# Tuning a minibinder against LptC

An arginine on one of the target's strands meets both kinds of charge in the starting complex, forming a salt bridge with a binder glutamate while lying against a binder arginine. The target is the LPS export ABC transporter periplasmic protein LptC from unclassified Elusimicrobiota, possibly a single domain of it.

Target sequence: MGLKQYKLLILFLLFILSCNTNSINNVEKTQDNTPSPPEQVLNKFSAYGTKEGKKIWYLTAEKAYVYESKNIALLEKFNVKFFKTDKNTNLPTNQISSVIKSNKGEMDIGKNDFHTIGKTTVITADNEILECEDLKYVDREKKIFTDSSVVITRKDSVIKGKGLEATPDLSSVIVKNNRVEIKK

Starting 89-residue minibinder: GEYPREIIIEGLYRLRIWFYIYRDGDTVVLYPEYSEEPLERPPETEEDRERVRRARRALFREFRRQVREAVRELLGDDDPDDDIDFEFE

Predicted structure:
């Protein structure tokens, strides 16, 4: 129960004590193999990444299956809000730059990385939409990646490919395609 | 020859397509990649966004033109039907 758990529990209890059973971000140990039973099952899970005390992103899920010994949470019906950066301070603001949504995913609690499993959408503040079948966020790089087919829909354009590397707000994007054959 | 071909349009964004294209038997093989990034600032006005959209259309138009021309050179005079995954509509 140490002091660290009390700090996590204090932040967590504010969310846990809201209406429905709330989820918390727990960082503990134990190795686990799927389909091993989870160490905790949380209704309403949340997690966030920060820079100098301000949120870079905020993740919520309806349900989480936590394997603390592996630093993994399996997530159901989750979304991640990313926040705009102030140009002058280079710190996050409270304004949303994009939202990632998926019905299933997995979070690496130790690294604050996550990936979606199955249909994924990213919607930016400018109403640009990325659709793909899996998406990985790497917190150290602040970037999203996929090797699956992608569709980016903008006001007057659609970009399609297979493979993507981008910022979560889609302001910088690389769209790849594997080998394409053109018949004779 | 061996080196990738590249198309770049710079404005508010650097828009870039690079690709390899060559003949393998009776087919032409294409390996494309598209990228975009802001050079100094993201588009702030609708006029900025329209400028970027026009540049994207121009980039992909030139890409399709170059691919068609390369396929024609590699396979002969017939214009092929392109199956290119990078599209703007």

Every structure and binding effect here is a computed estimate, not a measurement.

That target arginine is Arg154. Nearby, the binder's third strand pairs with the target backbone from Val173 to Ile182, while its helix and C-terminal loop reach Arg154 to Gly161. Residues numbered above 89 always belong to the target. Each round makes replacements in the reference, the best design so far.

Round 1. With Phe86Trp and Glu89His, predicted target engagement is comparable to the reference. In the binder's terminal loop, Phe86 rests on Gly161 and Asn177, whereas tryptophan lies along Val175 to Asn177 and hydrogen-bonds to the Lys160 backbone. Position 89 stays peripheral, and binder Asp26 leaves Lys184. The new contacts bring no net gain, so neither replacement is kept.

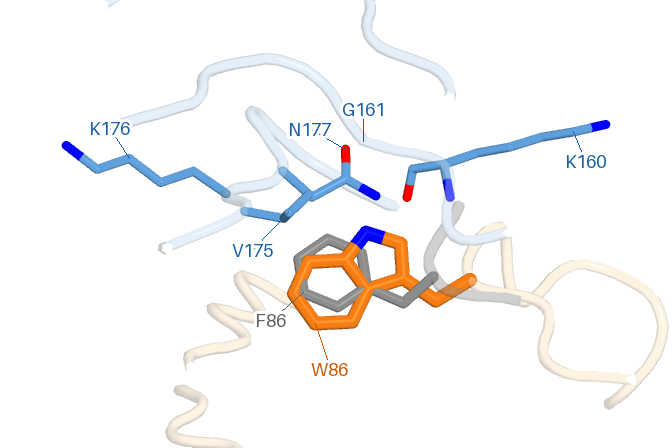
Phe86Trp near target Lys160, Val175 and Asn177, with the old side chain gray, the new one orange and target residues blue. Each close-up shows one of several predicted models, with close polar atoms joined by dashes; a bond that most other predictions lack is treated as absent in the text.

Round 2. Against the reference, Glu87Pro is predicted to make a far better binder. The glutamate only grazes Val158 to Lys160, while proline settles against Val180. Its ring offers nonpolar surface and restricts the backbone, which may hold the loop in a useful shape. This design becomes the reference.

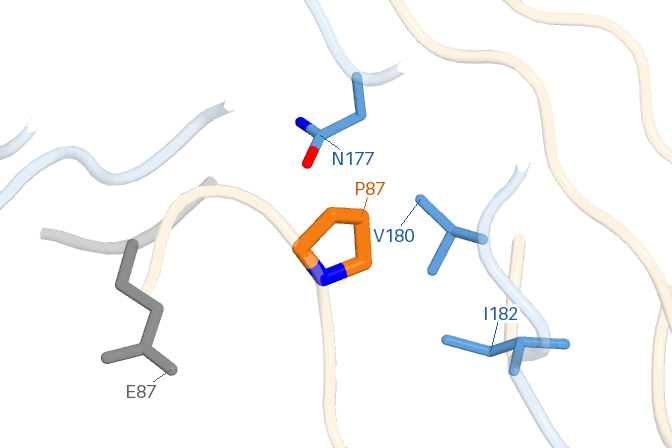
Glu87Pro near target Asn177, Val180 and Ile182, with the old binder overlaid on the new pose.

Round 3. For Val28Tyr with Asp85Phe, the computed binding outlook is strongly negative. Binder Val28 sits against Ile182 within the strand pairing, and Asp85 just brushes the same residue. The variant cannot be placed reliably. Aromatic rings may crowd this spot, but neither replacement can be blamed individually.

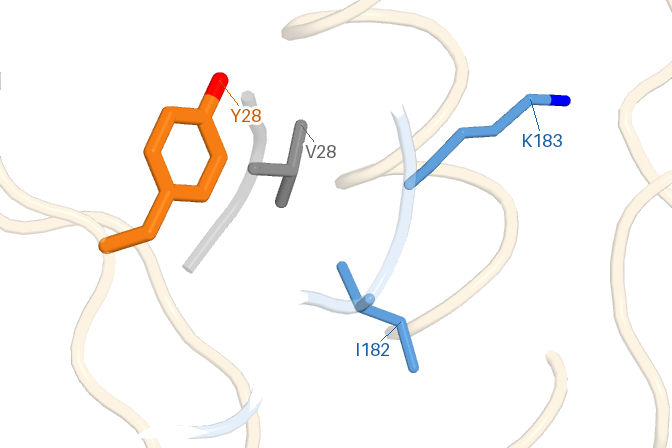
Val28Tyr overlaid on the earlier pose, near target Ile182 and Lys183.

Round 4. Following Arg56Glu and Phe88Gln, the modelled complex shows greatly impaired binding. Helix position 56 trades a like-charge encounter with Arg154 for a salt bridge, which looks attractive. However, Gln88 touches Ser157 in place of phenylalanine's packing on Ile159 and Val175 and its backbone bond to Lys160. Losing that loop anchor may outweigh the improved charge pairing.

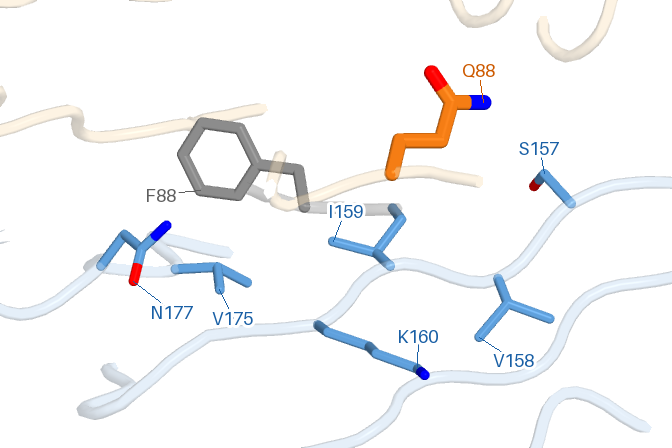
Phe88Gln near target Ser157, Ile159, Lys160 and Val175.

Round 5. With Pro87Glu and Glu89Arg, predicted engagement falls far below the reference. Position 87 moves from Val180 to Lys160, binder Phe60 loses Ile159, and Arg89 remains marginal. The result fits a reversal of round 2, although the arginine may contribute.

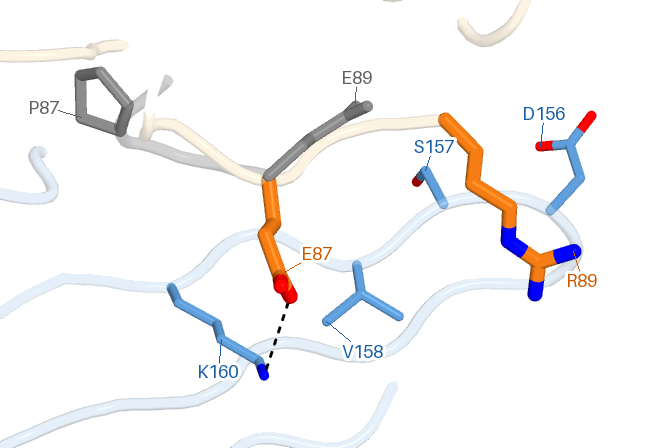
Pro87Glu and Glu89Arg near target Asp156, Val158 and Lys160, with the old binder overlaid on the new pose.

Round 6. Against the reference, Glu33Tyr with Glu37Ile is predicted to give a much poorer binder. On the pairing strand, Glu33 lies against Ile174 and Lys176, while Glu37 skims Ser171 and Ser172. No dependable arrangement emerges for the variant. Removing acidic groups beside a lysine-bearing strand is one possible cause.

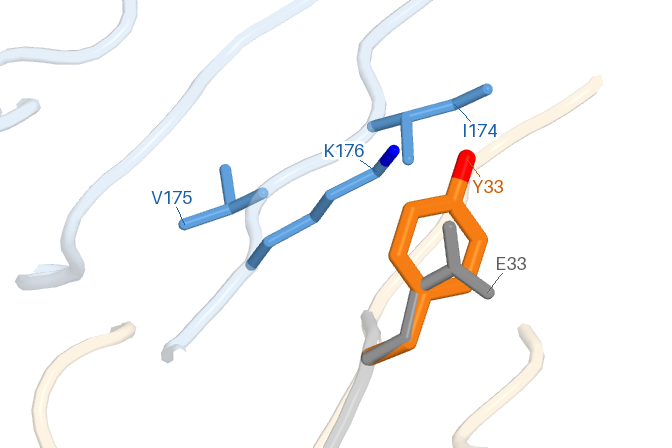
Glu33Tyr overlaid on the earlier pose, near target Ile174 and Lys176.

Round 7. For Leu30Ile alone, the predicted binding outlook is sharply negative. This strand position keeps its backbone bond to Val180 and gains contact with Ile182, but the binder shifts. Its Pro32 slips from Asn177 to Asn178, losing a backbone bond, and its Glu33 leaves Ile174. Isoleucine branches closer to the backbone than leucine, so shape appears to matter even at equal size.

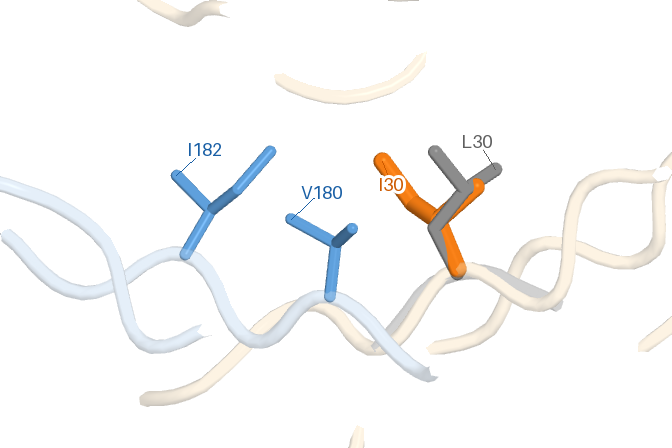
Leu30Ile near target Val180 and Ile182, with the old binder overlaid on the new pose.

Round 8. Following Arg57Asn and Pro87Phe, the complex shows much weaker computed binding. The helix loses the salt bridge from Arg57 to Asp156, along with Arg53's packing on Lys155. Phe87 still touches Val180 and adds a backbone bond to Lys160. The cost could come from the lost charge pair, the lost proline rigidity, or both.

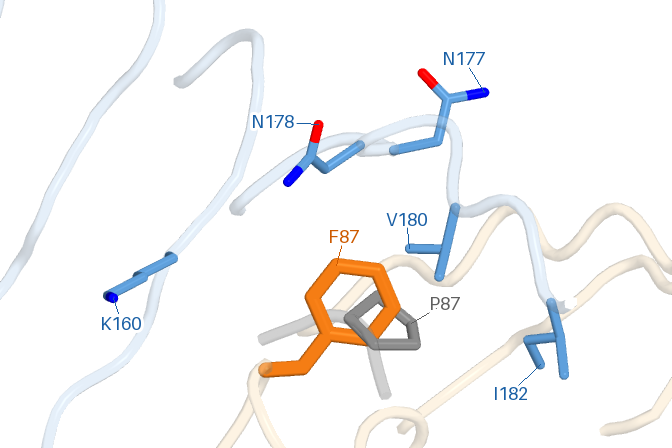
Pro87Phe near target Lys160, Asn178 and Val180.

Round 9. With Leu30Phe and Glu37Pro, expected engagement is greatly reduced. Phe30 keeps the backbone bond to Val180 and packs against Val180 and Ile182, while position 37 loses its faint contact. The binder shifts, parting from Ile174 and breaking the salt bridge between its Glu44 and target Lys87. Either the bulky ring or a proline within the strand could distort the pairing.

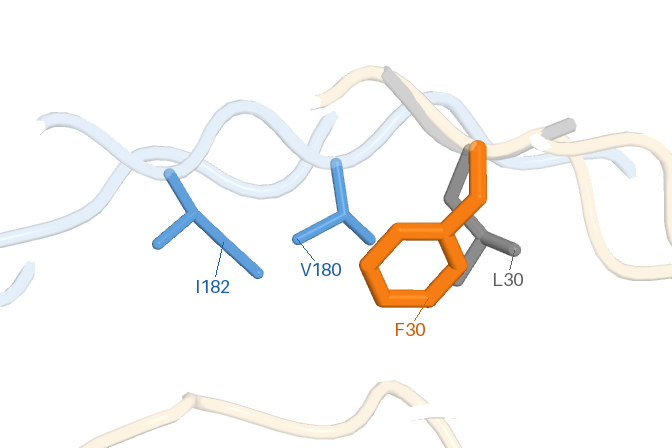
Leu30Phe near target Val180 and Ile182, with the old binder overlaid on the new pose.

Round 10. Against the reference, Val28Leu with Arg53Asp is predicted to leave binding about unchanged. Leu28 retains the backbone bond to Ile182 but loses valine's packing there and its bond to Lys183. On the helix, Asp53 gives up both attraction to Asp156 and repulsion from Lys155, which may roughly cancel. The reference stays.

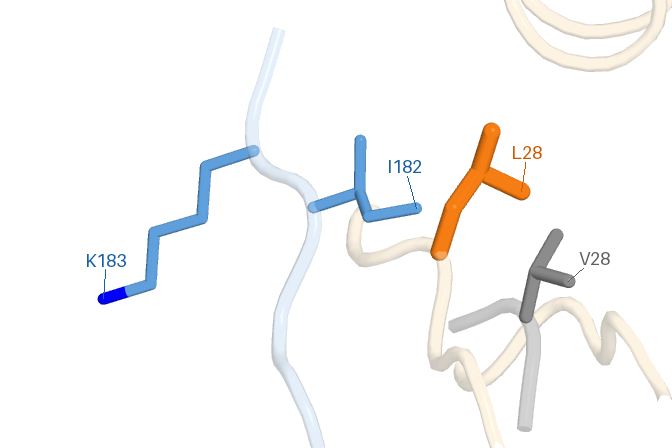
Val28Leu near target Ile182 and Lys183.

Round 11. For Glu46Lys with Phe86Asp, the modelled binding outlook is far worse. Reversing the charge at helix position 46 removes a salt bridge to Lys155. Position 86 has no stable target contact before or after, though aspartate might unsettle the loop itself. The two effects cannot be separated.

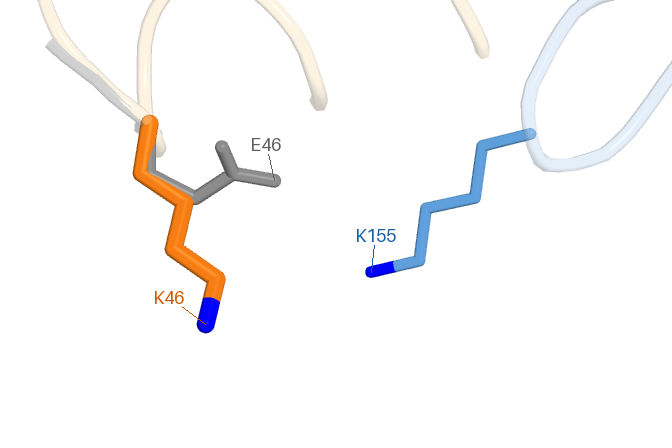
Glu46Lys near target Lys155.

Round 12. Following Arg51Ala and Glu89Gln, predicted binding is severely impaired. The variant has no trustworthy placement, yet in the reference, helix residue Arg51 makes no lasting target contact and Glu89 hardly reaches Ser157, Val158 and Lys160. The contacts do not explain this result.

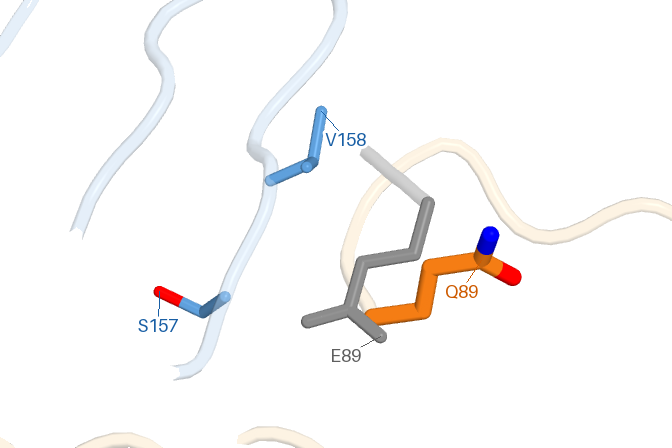
Glu89Gln overlaid on the earlier pose, near target Ser157 and Val158.

Round 13. With Leu30Ile and Tyr34Gln, computed engagement drops far below the reference. Gln34 loses tyrosine's packing on Ile159 and its backbone bond to Val175. The binder shifts, with Pro32 again sliding to Asn178. Since Leu30Ile produces a similar slip alone, the glutamine's share is uncertain.

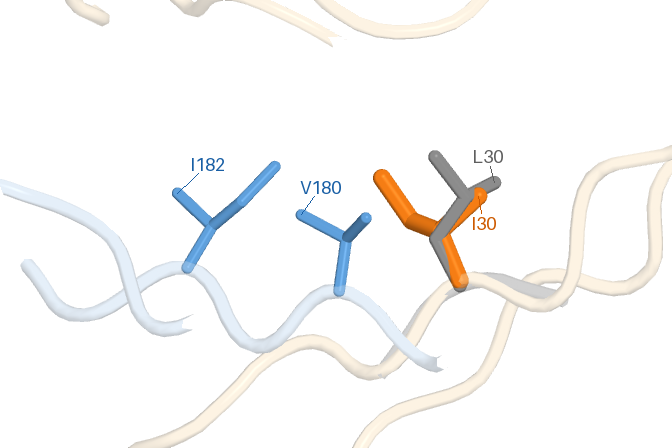
Leu30Ile beside target Val180 and Ile182, with the old binder overlaid on the new pose.

Round 14. Against the reference, Glu36Ala is predicted to yield a far poorer binder. Glu36 forms the salt bridge with Arg154 and a backbone bond with Val173. With alanine, the binder's position becomes uncertain, suggesting that the charge pair helps fasten this end of the strand.

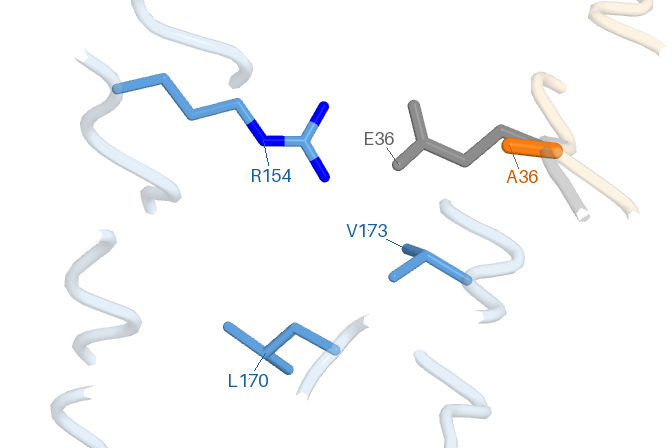
Glu36Ala overlaid on the earlier pose, near target Arg154, Leu170 and Val173.

Round 15. For Leu75Glu, the predicted binding outlook is neutral. Leucine on the helix leans on Lys183, whereas glutamate finds no steady partner despite the nearby lysines. Binder Pro87 also loses Val180, as it does in round 10, hinting that proline's benefit does not rest on that contact alone. The replacement is not kept.

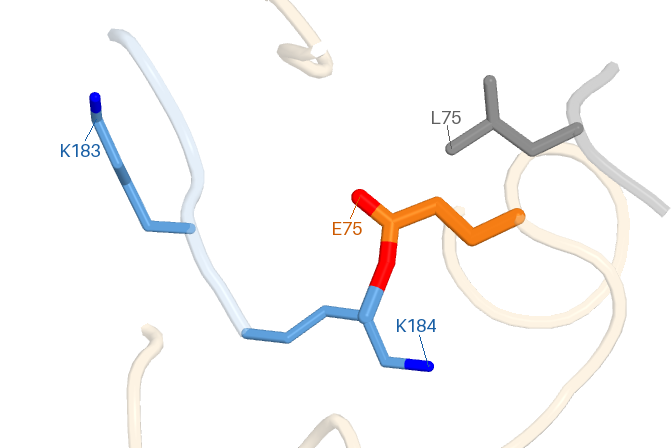
Leu75Glu near target Lys183 and Lys184.

Round 16. Following Pro32Ser and Leu75Arg, the modelled complex shows improved binding. Ser32 makes a backbone bond with Asn178 in place of proline's bond with Asn177, and its backbone NH, which proline lacks, may suit strand pairing. Arg75 exchanges leucine's Lys183 contact for a hydrogen bond to the Ile182 backbone and packing on Lys184. Either replacement could supply the gain, and both enter the reference.

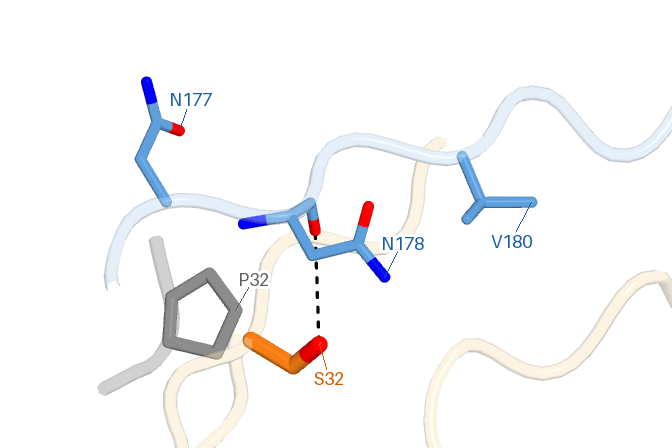
Pro32Ser near target Asn177, Asn178 and Val180.

Round 17. With Glu89Gln, predicted engagement is comparable to the new reference, which stays. Both residues bond to Val158 through the backbone, which needs no side-chain charge. Meanwhile, the salt bridge to Asp156 passes from binder Arg57 to Arg56. This tolerance casts suspicion on Arg51Ala in round 12, although the reference has since changed.

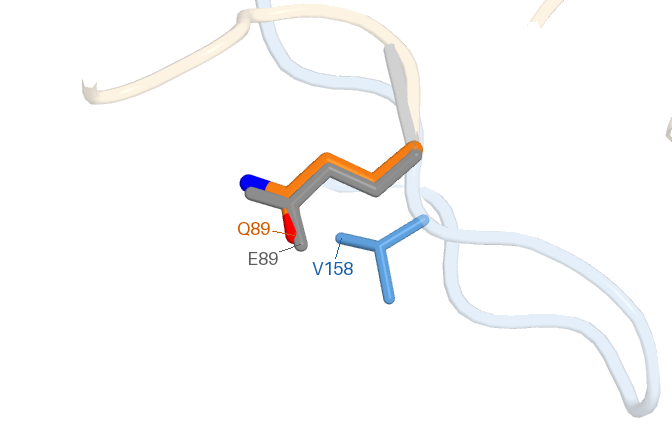
Glu89Gln near target Val158.

The best design comes from round 16 and carries Pro32Ser, Leu75Arg and Glu87Pro. It is predicted to bind far better than the start, with a confidently modelled interface.

Final sequence: GEYPREIIIEGLYRLRIWFYIYRDGDTVVLYSEYSEEPLERPPETEEDRERVRRARRALFREFRRQVREAVRELRGDDDPDDDIDFPFE

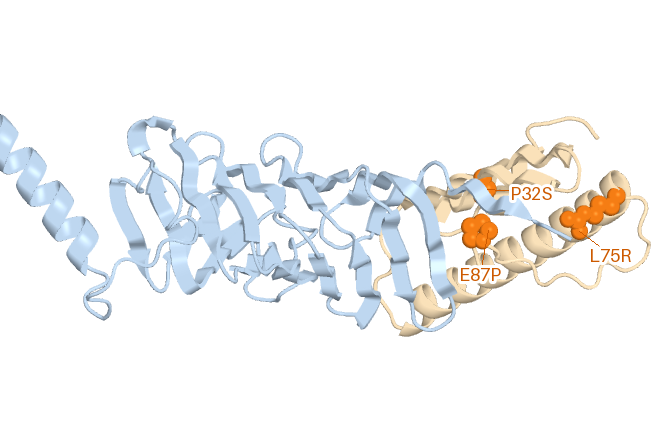
The final complex, with the target pale blue, the binder pale orange and side chains that differ from the start as orange spheres.

The predictions favor a binder that extends the target's sheet, with positions 28, 30, 32, 34 and 36 bonding to the backbones of Ile182, Val180, Asn178, Val175 and Val173. The clearest side-chain preferences are leucine at 30, glutamate at 36 facing Arg154, and proline in the loop at 87. Paired replacements give more tentative support to an aliphatic residue at 28, serine at 32 with arginine at 75, aromatic rings at 34 and 88 against Ile159, and complementary helix charges at 46 and 57 for Lys155 and Asp156.

They argue against isoleucine at 30 and, less directly, against adding aromatic bulk or proline to the pairing strand. An extra contact or salt bridge is not expected to help if it comes at the cost of the strand's alignment or the loop's hold on the target.